# Nanobody variants against a DUF427 domain-containing protein

The target was a DUF427 domain-containing protein from Gammaproteobacteria.

Target sequence: MAAKRDDRIHLEAAPVRVRVSAGEVLLADSRDAITLHERGYPTRWYLPHADIAPDRLNPSTTRTHCPHKGEAQYYHLQLPGGETLEDAAWAYRQPIEAVAAIAGRVAFDHPQLRLHVESA

Starting nanobody, numbered sequentially along the chain: EVQLVESGGGLVQPGRSLTLSCAASGFTVSSYPMGWYRQAPGKQRELVAAIGGGGTEYADSVKGRFTISRDNAKNSIYLQMNSLRPEDTALYYCARGRDSLTAGPAVWGQGTQVTVSS

Backbone model:
Amino acid sequence: MAAKRDDRIHLEAAPVRVRVSAGEVLLADSRDAITLHERGYPTRWYLPHADIAPDRLNPSTTRTHCPHKGEAQYYHLQLPGGETLEDAAWAYRQPIEAVAAIAGRVAFDHPQLRLHVESA
Amino acid sequence: EVQLVESGGGLVQPGRSLTLSCAASGFTVSSYPMGWYRQAPGKQRELVAAIGGGGTEYADSVKGRFTISRDNAKNSIYLQMNSLRPEDTALYYCARGRDSLTAGPAVWGQGTQVTVSS
């Protein structure tokens, strides 16, 4: 069966630099993000796990399911000084084939986070 | 600045209806999953209804009675609550979701009280 093109999600490997920070603390810095555009959702940048500062992601028990992406695993973000940003990051470890490029990559959203996206 | 402002709560008799509104500023509601949550005294906050690009979801306890909707021109979401019961009494919050309608949102409104009582 040939799969129909789904206009809901569009992936691109645009040459951007994505930095994720909380205040002055840099948590991730990547030039290898996959940009995901989804109808009804904000643009998300999926960063390689290697581009995230070590020991900042603690696995959460939160799981969610998206029929267009698969099951998301969530992470708490650990900040210096002991604060934890609950469920501030997520990954699709085994995404559906249409979005296979984001497999194992991490996206971020939390009010205390700032994402800086600039042309690389 | 991201803000969510709920309105439309009040005291109503069982069996009656209310419409809650949530006006959003600082972002476009059509670009985010949005939801209504409620918190009854002594209970944890729970999802009531959510709306996103993929459709709507409802808690089992409100299916068939509550309807979430979105008006993009007014940058607002609504909760139509029909056949209200005393157990629907709670503080109702508008919230902006992350990558799912069921994961805990990080952006909340101040809440609007709904009390269902004789």
């Amino acid at each position: 069966m040939a799969a129909k093109r789904d206009d809901r999600i569009h992936l691109e490997a645009a040459p951007v630099r994505v930095r994720v920070s909380a205040g002055e603390v840099l948590l991730a810095d990547s030039r290898d993000a996959i940009t995901l555009h989804e109808r009804g959702y904000p643009t998300r940048w999926y960063l390689p796990h290697a581009d995230i500062a070590p020991d900042r992601l603690n696995p959460s028990t939160t799981r969610t399911h998206c029929p267009h992406k698969g099951e998301a695993q969530y992470y708490h973000l650990q900040l210096p000084g002991g604060e934890t940003l609950e469920d501030a990051a997520w990954a699709y470890r085994q995404p559906i084939e249409a979005v296979a490029a984001i497999a194992g990559r991490v996206a971020f959203d939390h009010p205390q986070l700032r994402l800086h996206v600039e042309s690389a | 600045e991201v803000q969510l402002v709920e309105s439309g709560g009040g005291l109503v008799q069982p069996g009656r209806s209310l419409t809650l509104s949530c006006a959003a500023s600082g972002f476009t509601v059509s670009s985010y999953p949005m939801g209504w949550y409620r918190q009854a005294p002594g209970k944890q906050r729970e999802l009531v209804a959510a709306i996103g690009g993929g459709g709507t979801e409802y808690a089992d306890s409100v299916k068939g009675r509550f309807t979430i909707s979105r008006d993009n021109a007014k940058n607002s979401i609504y909760l139509q609550m029909n056949s209200l019961r005393p157990e629907d009494t709670a503080l109702y919050y508008c919230a902006r979701g992350r990558d799912s309608l069921t994961a805990g949102p990080a952006v909340w409104g101040q809440g609007t009280q709904v009390t269902v009582s004789s």

All structures and effects described here came from computation, not from experiment.

1. The first candidate had glycine in place of Arg98, in the binder's CDR3 loop. The arginine packed against target Trp90 and Asp109 and hydrogen-bonded to the backbone of Asp87 and Asp109, while its own backbone bonded to target Arg44. Predicted binding was reduced, and the starting nanobody remained the working design. The variant could not be placed reliably on the target, probably because glycine gave up both the packing and the hydrogen bonds of the long side chain.

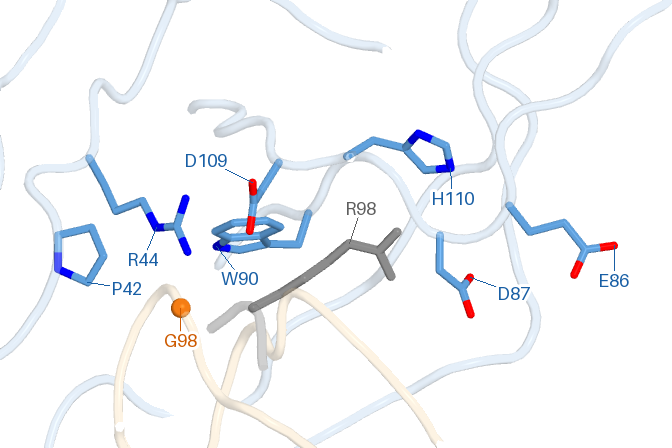
Glycine in place of Arg98 near target Arg44, Asp87, Trp90 and Asp109, with the old side chain in gray, the new residue in orange and target residues in blue. In every panel, a dashed line is a polar contact in that particular model; the description keeps to bonds found in a majority of the models.

2. Aspartate was tried in place of Gly53, a CDR2 residue whose backbone hydrogen-bonded to target Arg8. This candidate underperformed in silico and was dropped. No dependable binding geometry emerged. Although an acid could in principle pair with Arg8, the loop may have needed the small size or backbone freedom of glycine.

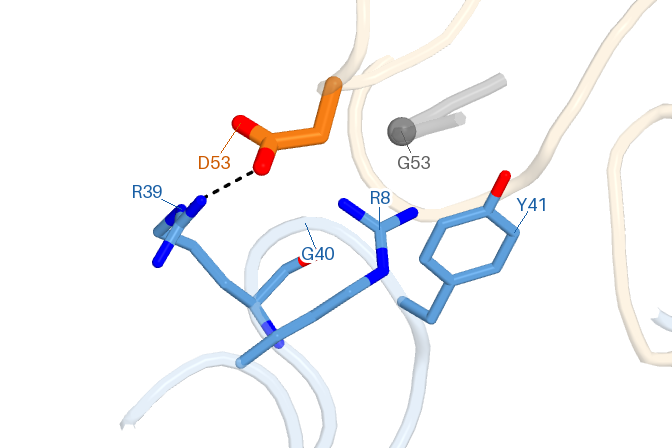
Aspartate in place of Gly53, with target Arg8, Arg39, Gly40 and Tyr41.

3. Two CDR1 substitutions came together: leucine in place of Ser31 and valine in place of Pro33. The serine only grazed target Gly40, Tyr41 and Pro42, whereas the proline rested against Tyr41. Computed binding went down, and neither was kept. The position of the binder became uncertain. Proline often packs well on an aromatic ring, so its loss was a plausible cause, but the bulkier leucine could equally have been responsible.

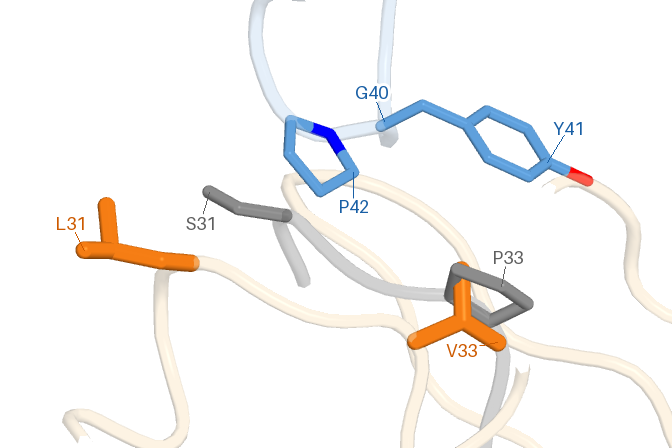
Leucine in place of Ser31 and valine in place of Pro33, with target Gly40, Tyr41 and Pro42.

4. This candidate carried alanine in place of Gly52, a CDR2 residue with no consistent target contact. The modelled interface improved, and Ala52 entered the working design. The new methyl group lay against target Tyr41, suggesting that it filled a small space beside the ring. Alanine may also have made the glycine-rich loop less mobile.

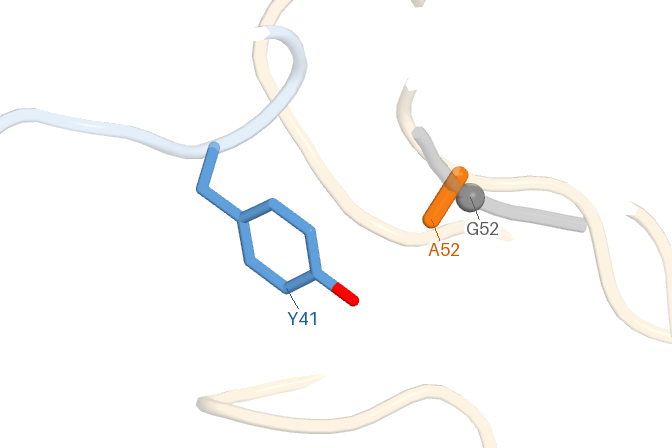
Alanine in place of Gly52, with target Tyr41.

5. Tyrosine went in place of Arg98, which in the working design lay against target Asp87, Trp90 and Asp109 and kept its hydrogen bonds to Arg44, Asp87 and Asp109. The candidate scored far below the working design and was discarded. Its placement was too uncertain to assign contacts. A rigid, neutral ring probably could not reach the target backbone as the flexible arginine had, nor complement the nearby acids.

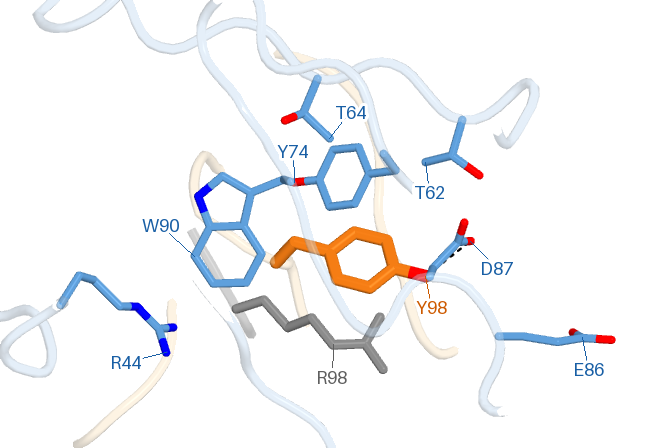
Tyrosine in place of Arg98, with target Arg44, Tyr74, Glu86, Asp87 and Trp90.

6. Tryptophan was introduced in place of Gly97, a CDR3 residue in marginal contact with target Arg44 and Asp109. Predicted binding was greatly reduced, so the glycine stayed. No well-defined complex was obtained. One possibility was that the large indole distorted the loop just ahead of binder Arg98 and Asp99, pulling them from their partners.

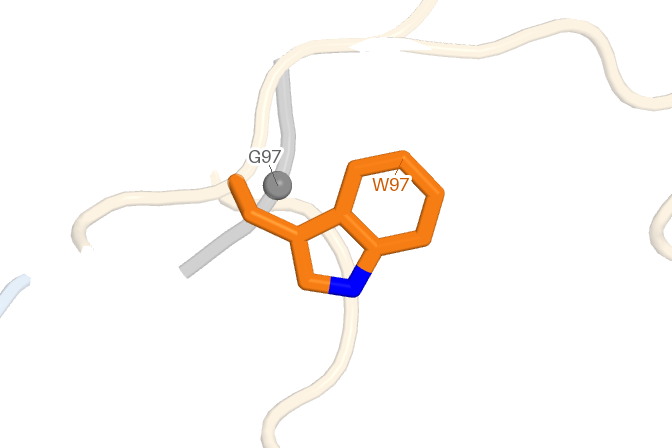
Tryptophan in place of Gly97, laid onto the earlier design's pose, with no target residue close enough to be drawn.

7. The next substitution was glutamate in place of Asp99 in CDR3. The aspartate formed salt bridges with target Arg44 and Lys69, hydrogen-bonded to Trp90 and Tyr92, and lay against Trp90. Predicted binding was essentially unchanged, and the working design stayed as it was. Glutamate kept the salt bridges, the Trp90 packing and the bond to Tyr92, and added packing against Tyr92. The hydrogen bond to Trp90 disappeared, as did the contacts of binder Ala52 with target Tyr41 and binder Ala106 with target Pro111. The basic site seemed to accept either acid, with gains and losses roughly cancelling.

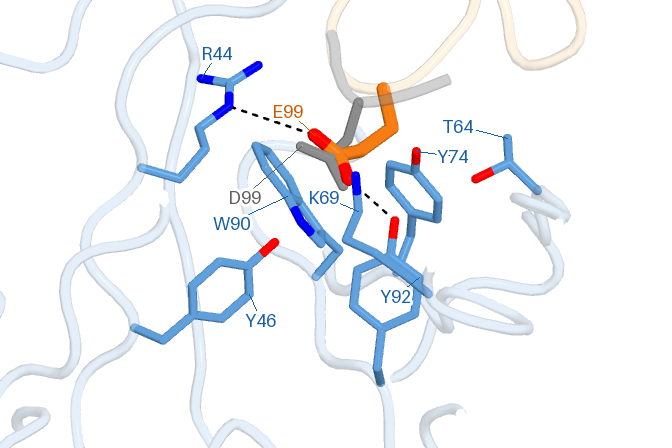
Glutamate in place of Asp99, with target Arg44, Lys69, Trp90 and Tyr92.

8. Phenylalanine was put in place of Ala103, a CDR3 residue that sat against target Thr64 and Tyr74. The modelled interface deteriorated sharply, and alanine was retained. The variant had no trustworthy docked position. Aromatic rings can stack with tyrosine, but a space that suited a methyl group was probably too tight for one.

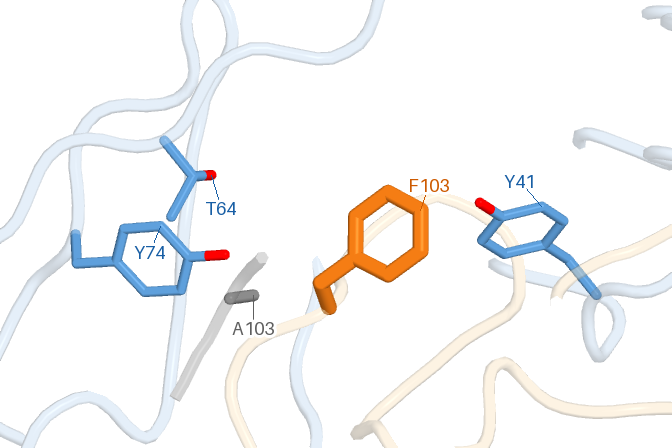
Phenylalanine in place of Ala103, laid onto the earlier design's pose, with target Tyr41, Thr64 and Tyr74.

9. This candidate combined glutamate in place of Asp99 with isoleucine in place of Leu101, both in CDR3. The aspartate paired with target Arg44 and Lys69 and bonded to Trp90 and Tyr92, while the leucine only brushed Tyr41. The pair outperformed the working design in silico, and both were carried forward. Glu99 formed a salt bridge with target Lys69, packed against Trp90 and Tyr92 and hydrogen-bonded to Tyr92, though it lay near the like charge of Glu38. Ile101 made no lasting contact, and binder Ala103 lost its contact with target Thr64. Since glutamate alone had been neutral, isoleucine appeared to make the difference, at least alongside Glu99. The contacts did not explain how, though its branched side chain may have influenced the shape of the loop.

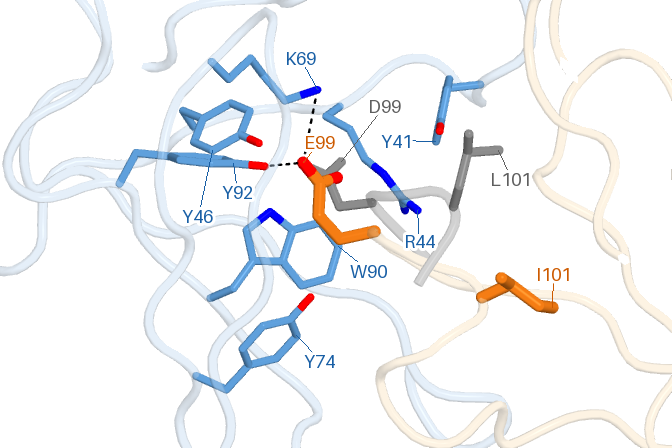
Glutamate in place of Asp99 and isoleucine in place of Leu101, with target Tyr41, Arg44, Lys69, Trp90 and Tyr92.

10. Proline was tried in place of Gly104, a CDR3 residue that did not consistently touch the target. Computed binding went up, and Pro104 joined the working design. Proline made no regular contact either, and binder Ala103 lost its packing against target Tyr74, so contacts at these positions did not account for the gain. Proline restricts the backbone and may have held the loop in a shape suited to the site.

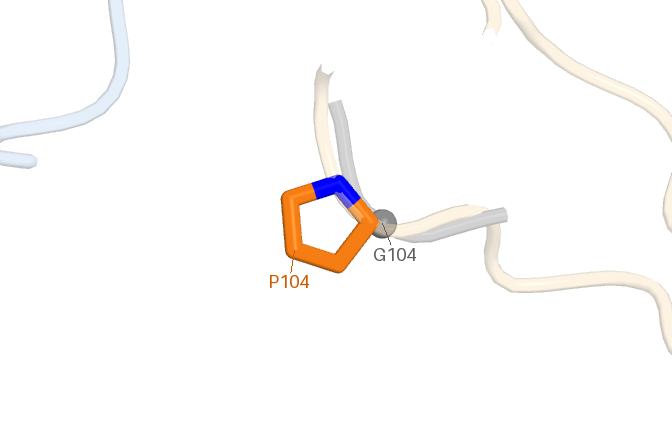
Proline in place of Gly104, with no target residue close enough to be drawn.

11. Glycine in place of Ser30 in CDR1 was paired with leucine in place of Gly55 in CDR2. The serine lightly touched target Gly40, and Gly55 had no stable partner. The candidate scored about level with the working design, and neither substitution was adopted. Gly30 still only skimmed target Gly40 and Leu55 found no partner, consistent with both positions being peripheral to the interface.

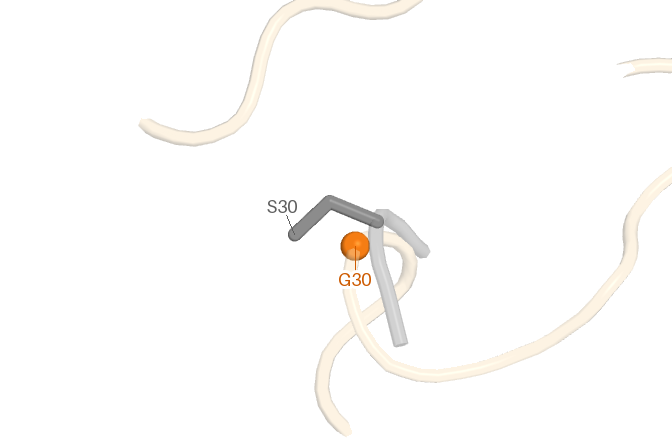
Glycine in place of Ser30, with no target residue near enough to be shown.

12. The next candidate had proline in place of Tyr32 in CDR1 and leucine in place of Ala106 in CDR3. The tyrosine lay against target Pro42 and shared a backbone-to-backbone hydrogen bond with Gly40, while the alanine rested on target Pro111. Computed binding went down steeply, and both substitutions were rejected. The binder could not be positioned with confidence. Proline lacks an amide hydrogen and could have disrupted the backbone pairing, or leucine could have crowded Pro111, but their effects could not be separated.

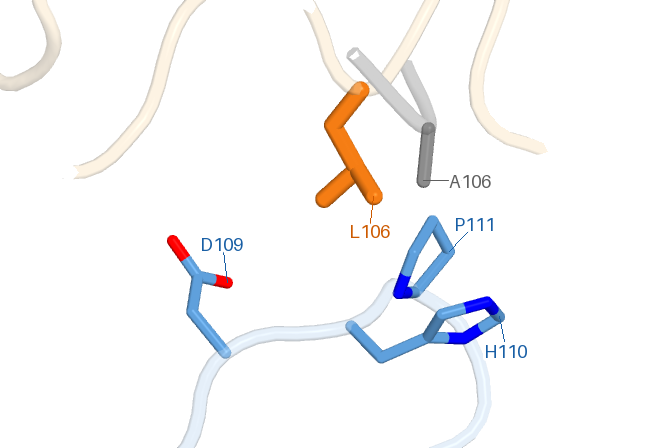
Leucine in place of Ala106, with target Asp109, His110 and Pro111.

13. Alanine went in place of Gly54, a CDR2 residue without a persistent target contact. Predicted binding was about unchanged, and the working design kept its glycine. Alanine did not engage the target either, which suggested that there was room for a methyl group but nothing for it to gain.

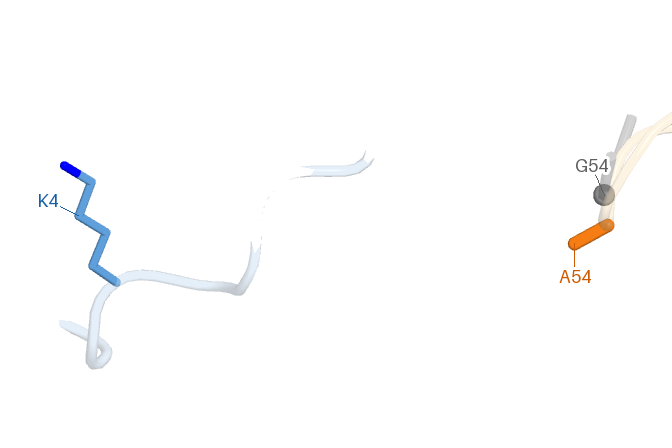
Alanine in place of Gly54, with target Lys4.

14. Tryptophan was then tried in place of the same Gly54, which had no regular partner on the target. This candidate scored below the working design and was set aside. The indole did pack against target Arg8, a pairing that is often favorable. Because alanine had been tolerated, the likely cost lay in accommodating the bulky ring more than in losing glycine.

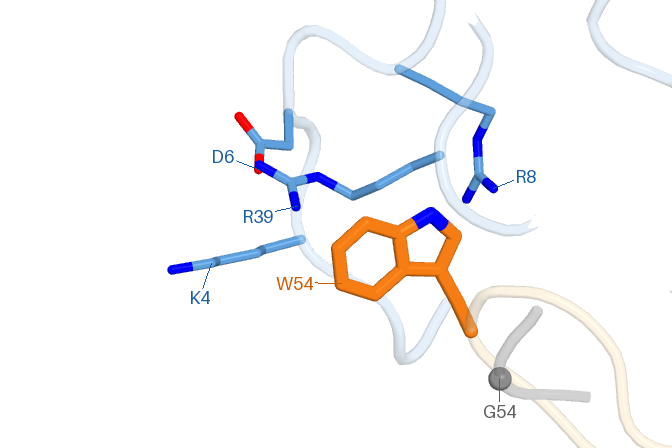
Tryptophan in place of Gly54, with target Lys4, Asp6, Arg8 and Arg39.

15. Isoleucine was put in place of Pro33, the CDR1 residue lying against target Tyr41. The modelled interface deteriorated markedly, and proline was kept. Isoleucine still touched Tyr41, but the backbone hydrogen bond between binder Tyr32 and target Gly40 was lost. So was the packing of binder Glu99 on target Tyr92 and of binder Ala106 on target Pro111. These scattered losses suggested that proline set the shape of CDR1 and, through it, the seating of the whole binder.

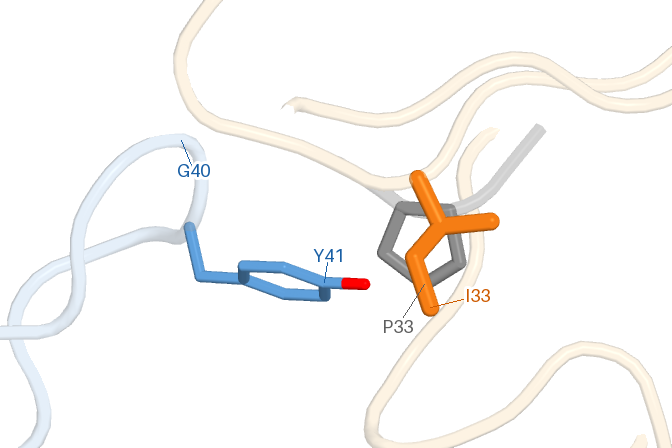
Isoleucine in place of Pro33, with target Gly40 and Tyr41.

16. Tyrosine in place of Arg98 was tested again, now with Glu99, Ile101 and Pro104 in the loop. Here the arginine packed against target Asp87, Trp90 and Asp109, bonded to the Asp87 backbone and used its own backbone to bond to Arg44. The candidate underperformed by a wide margin in silico and was not kept. Once more no reliable complex emerged, implying that the altered loop still depended on the reach and charge of arginine.

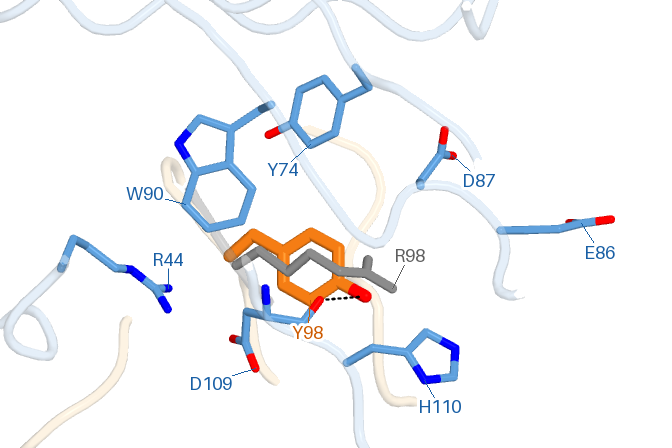
Tyrosine in place of Arg98, with target Arg44, Asp87, Trp90, Asp109 and His110.

The best design overall was candidate 10, with alanine in place of Gly52, glutamate in place of Asp99, isoleucine in place of Leu101 and proline in place of Gly104. Its predicted binding was greatly improved over the start, and its interface was modelled with moderate confidence.

Final sequence: EVQLVESGGGLVQPGRSLTLSCAASGFTVSSYPMGWYRQAPGKQRELVAAIAGGGTEYADSVKGRFTISRDNAKNSIYLQMNSLRPEDTALYYCARGRESITAPPAVWGQGTQVTVSS

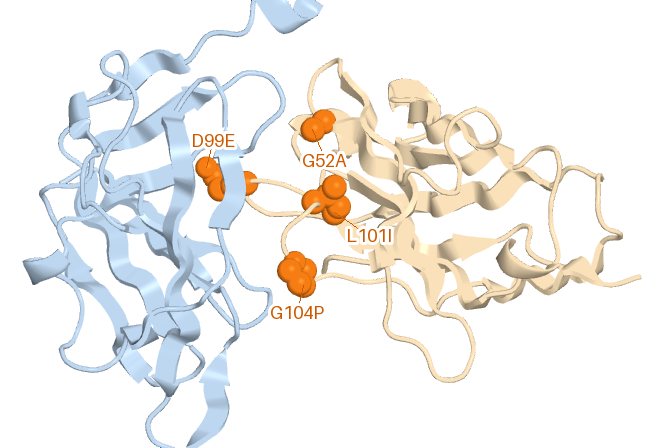
The whole final complex, with the target in pale blue, the binder in pale orange and the side chains that differ from the start as orange spheres.

Against this target, the predictions favored a CDR3 that presented an arginine followed by an acid. Binder Arg98 lay against target Asp87, Trp90 and Asp109, and neither glycine nor tyrosine could stand in for it. Position 99 accepted aspartate or glutamate, and in the final model Glu99 paired with target Arg44 and Lys69 while packing against Trp90 and Tyr92. Around this core, binder Arg96 formed a salt bridge with target Asp109, binder Ser100 touched target Thr64, and binder Ala106 and Val107 rested on target Pro111. None of these supporting positions was varied on its own.

In CDR1, the predictions favored keeping Tyr32 and Pro33 against the target loop from Gly40 to Pro42, with the clearer evidence for the proline. They also favored Ala52, Pro104, and Ile101 alongside Glu99. Ala52, Ile101 and Pro104 had no steady target contact in the final model, so they may have acted through loop shape.

The substitutions to avoid, by the same predictions, were large aromatics at binder positions 54, 97 and 103, aspartate at 53, isoleucine at 33 and the loss of Arg98. The pairs Leu31 with Val33 and Pro32 with Leu106 were also disfavored. Computed binding gained from modest changes that preserved the charged core, and it fell with every aromatic ring introduced.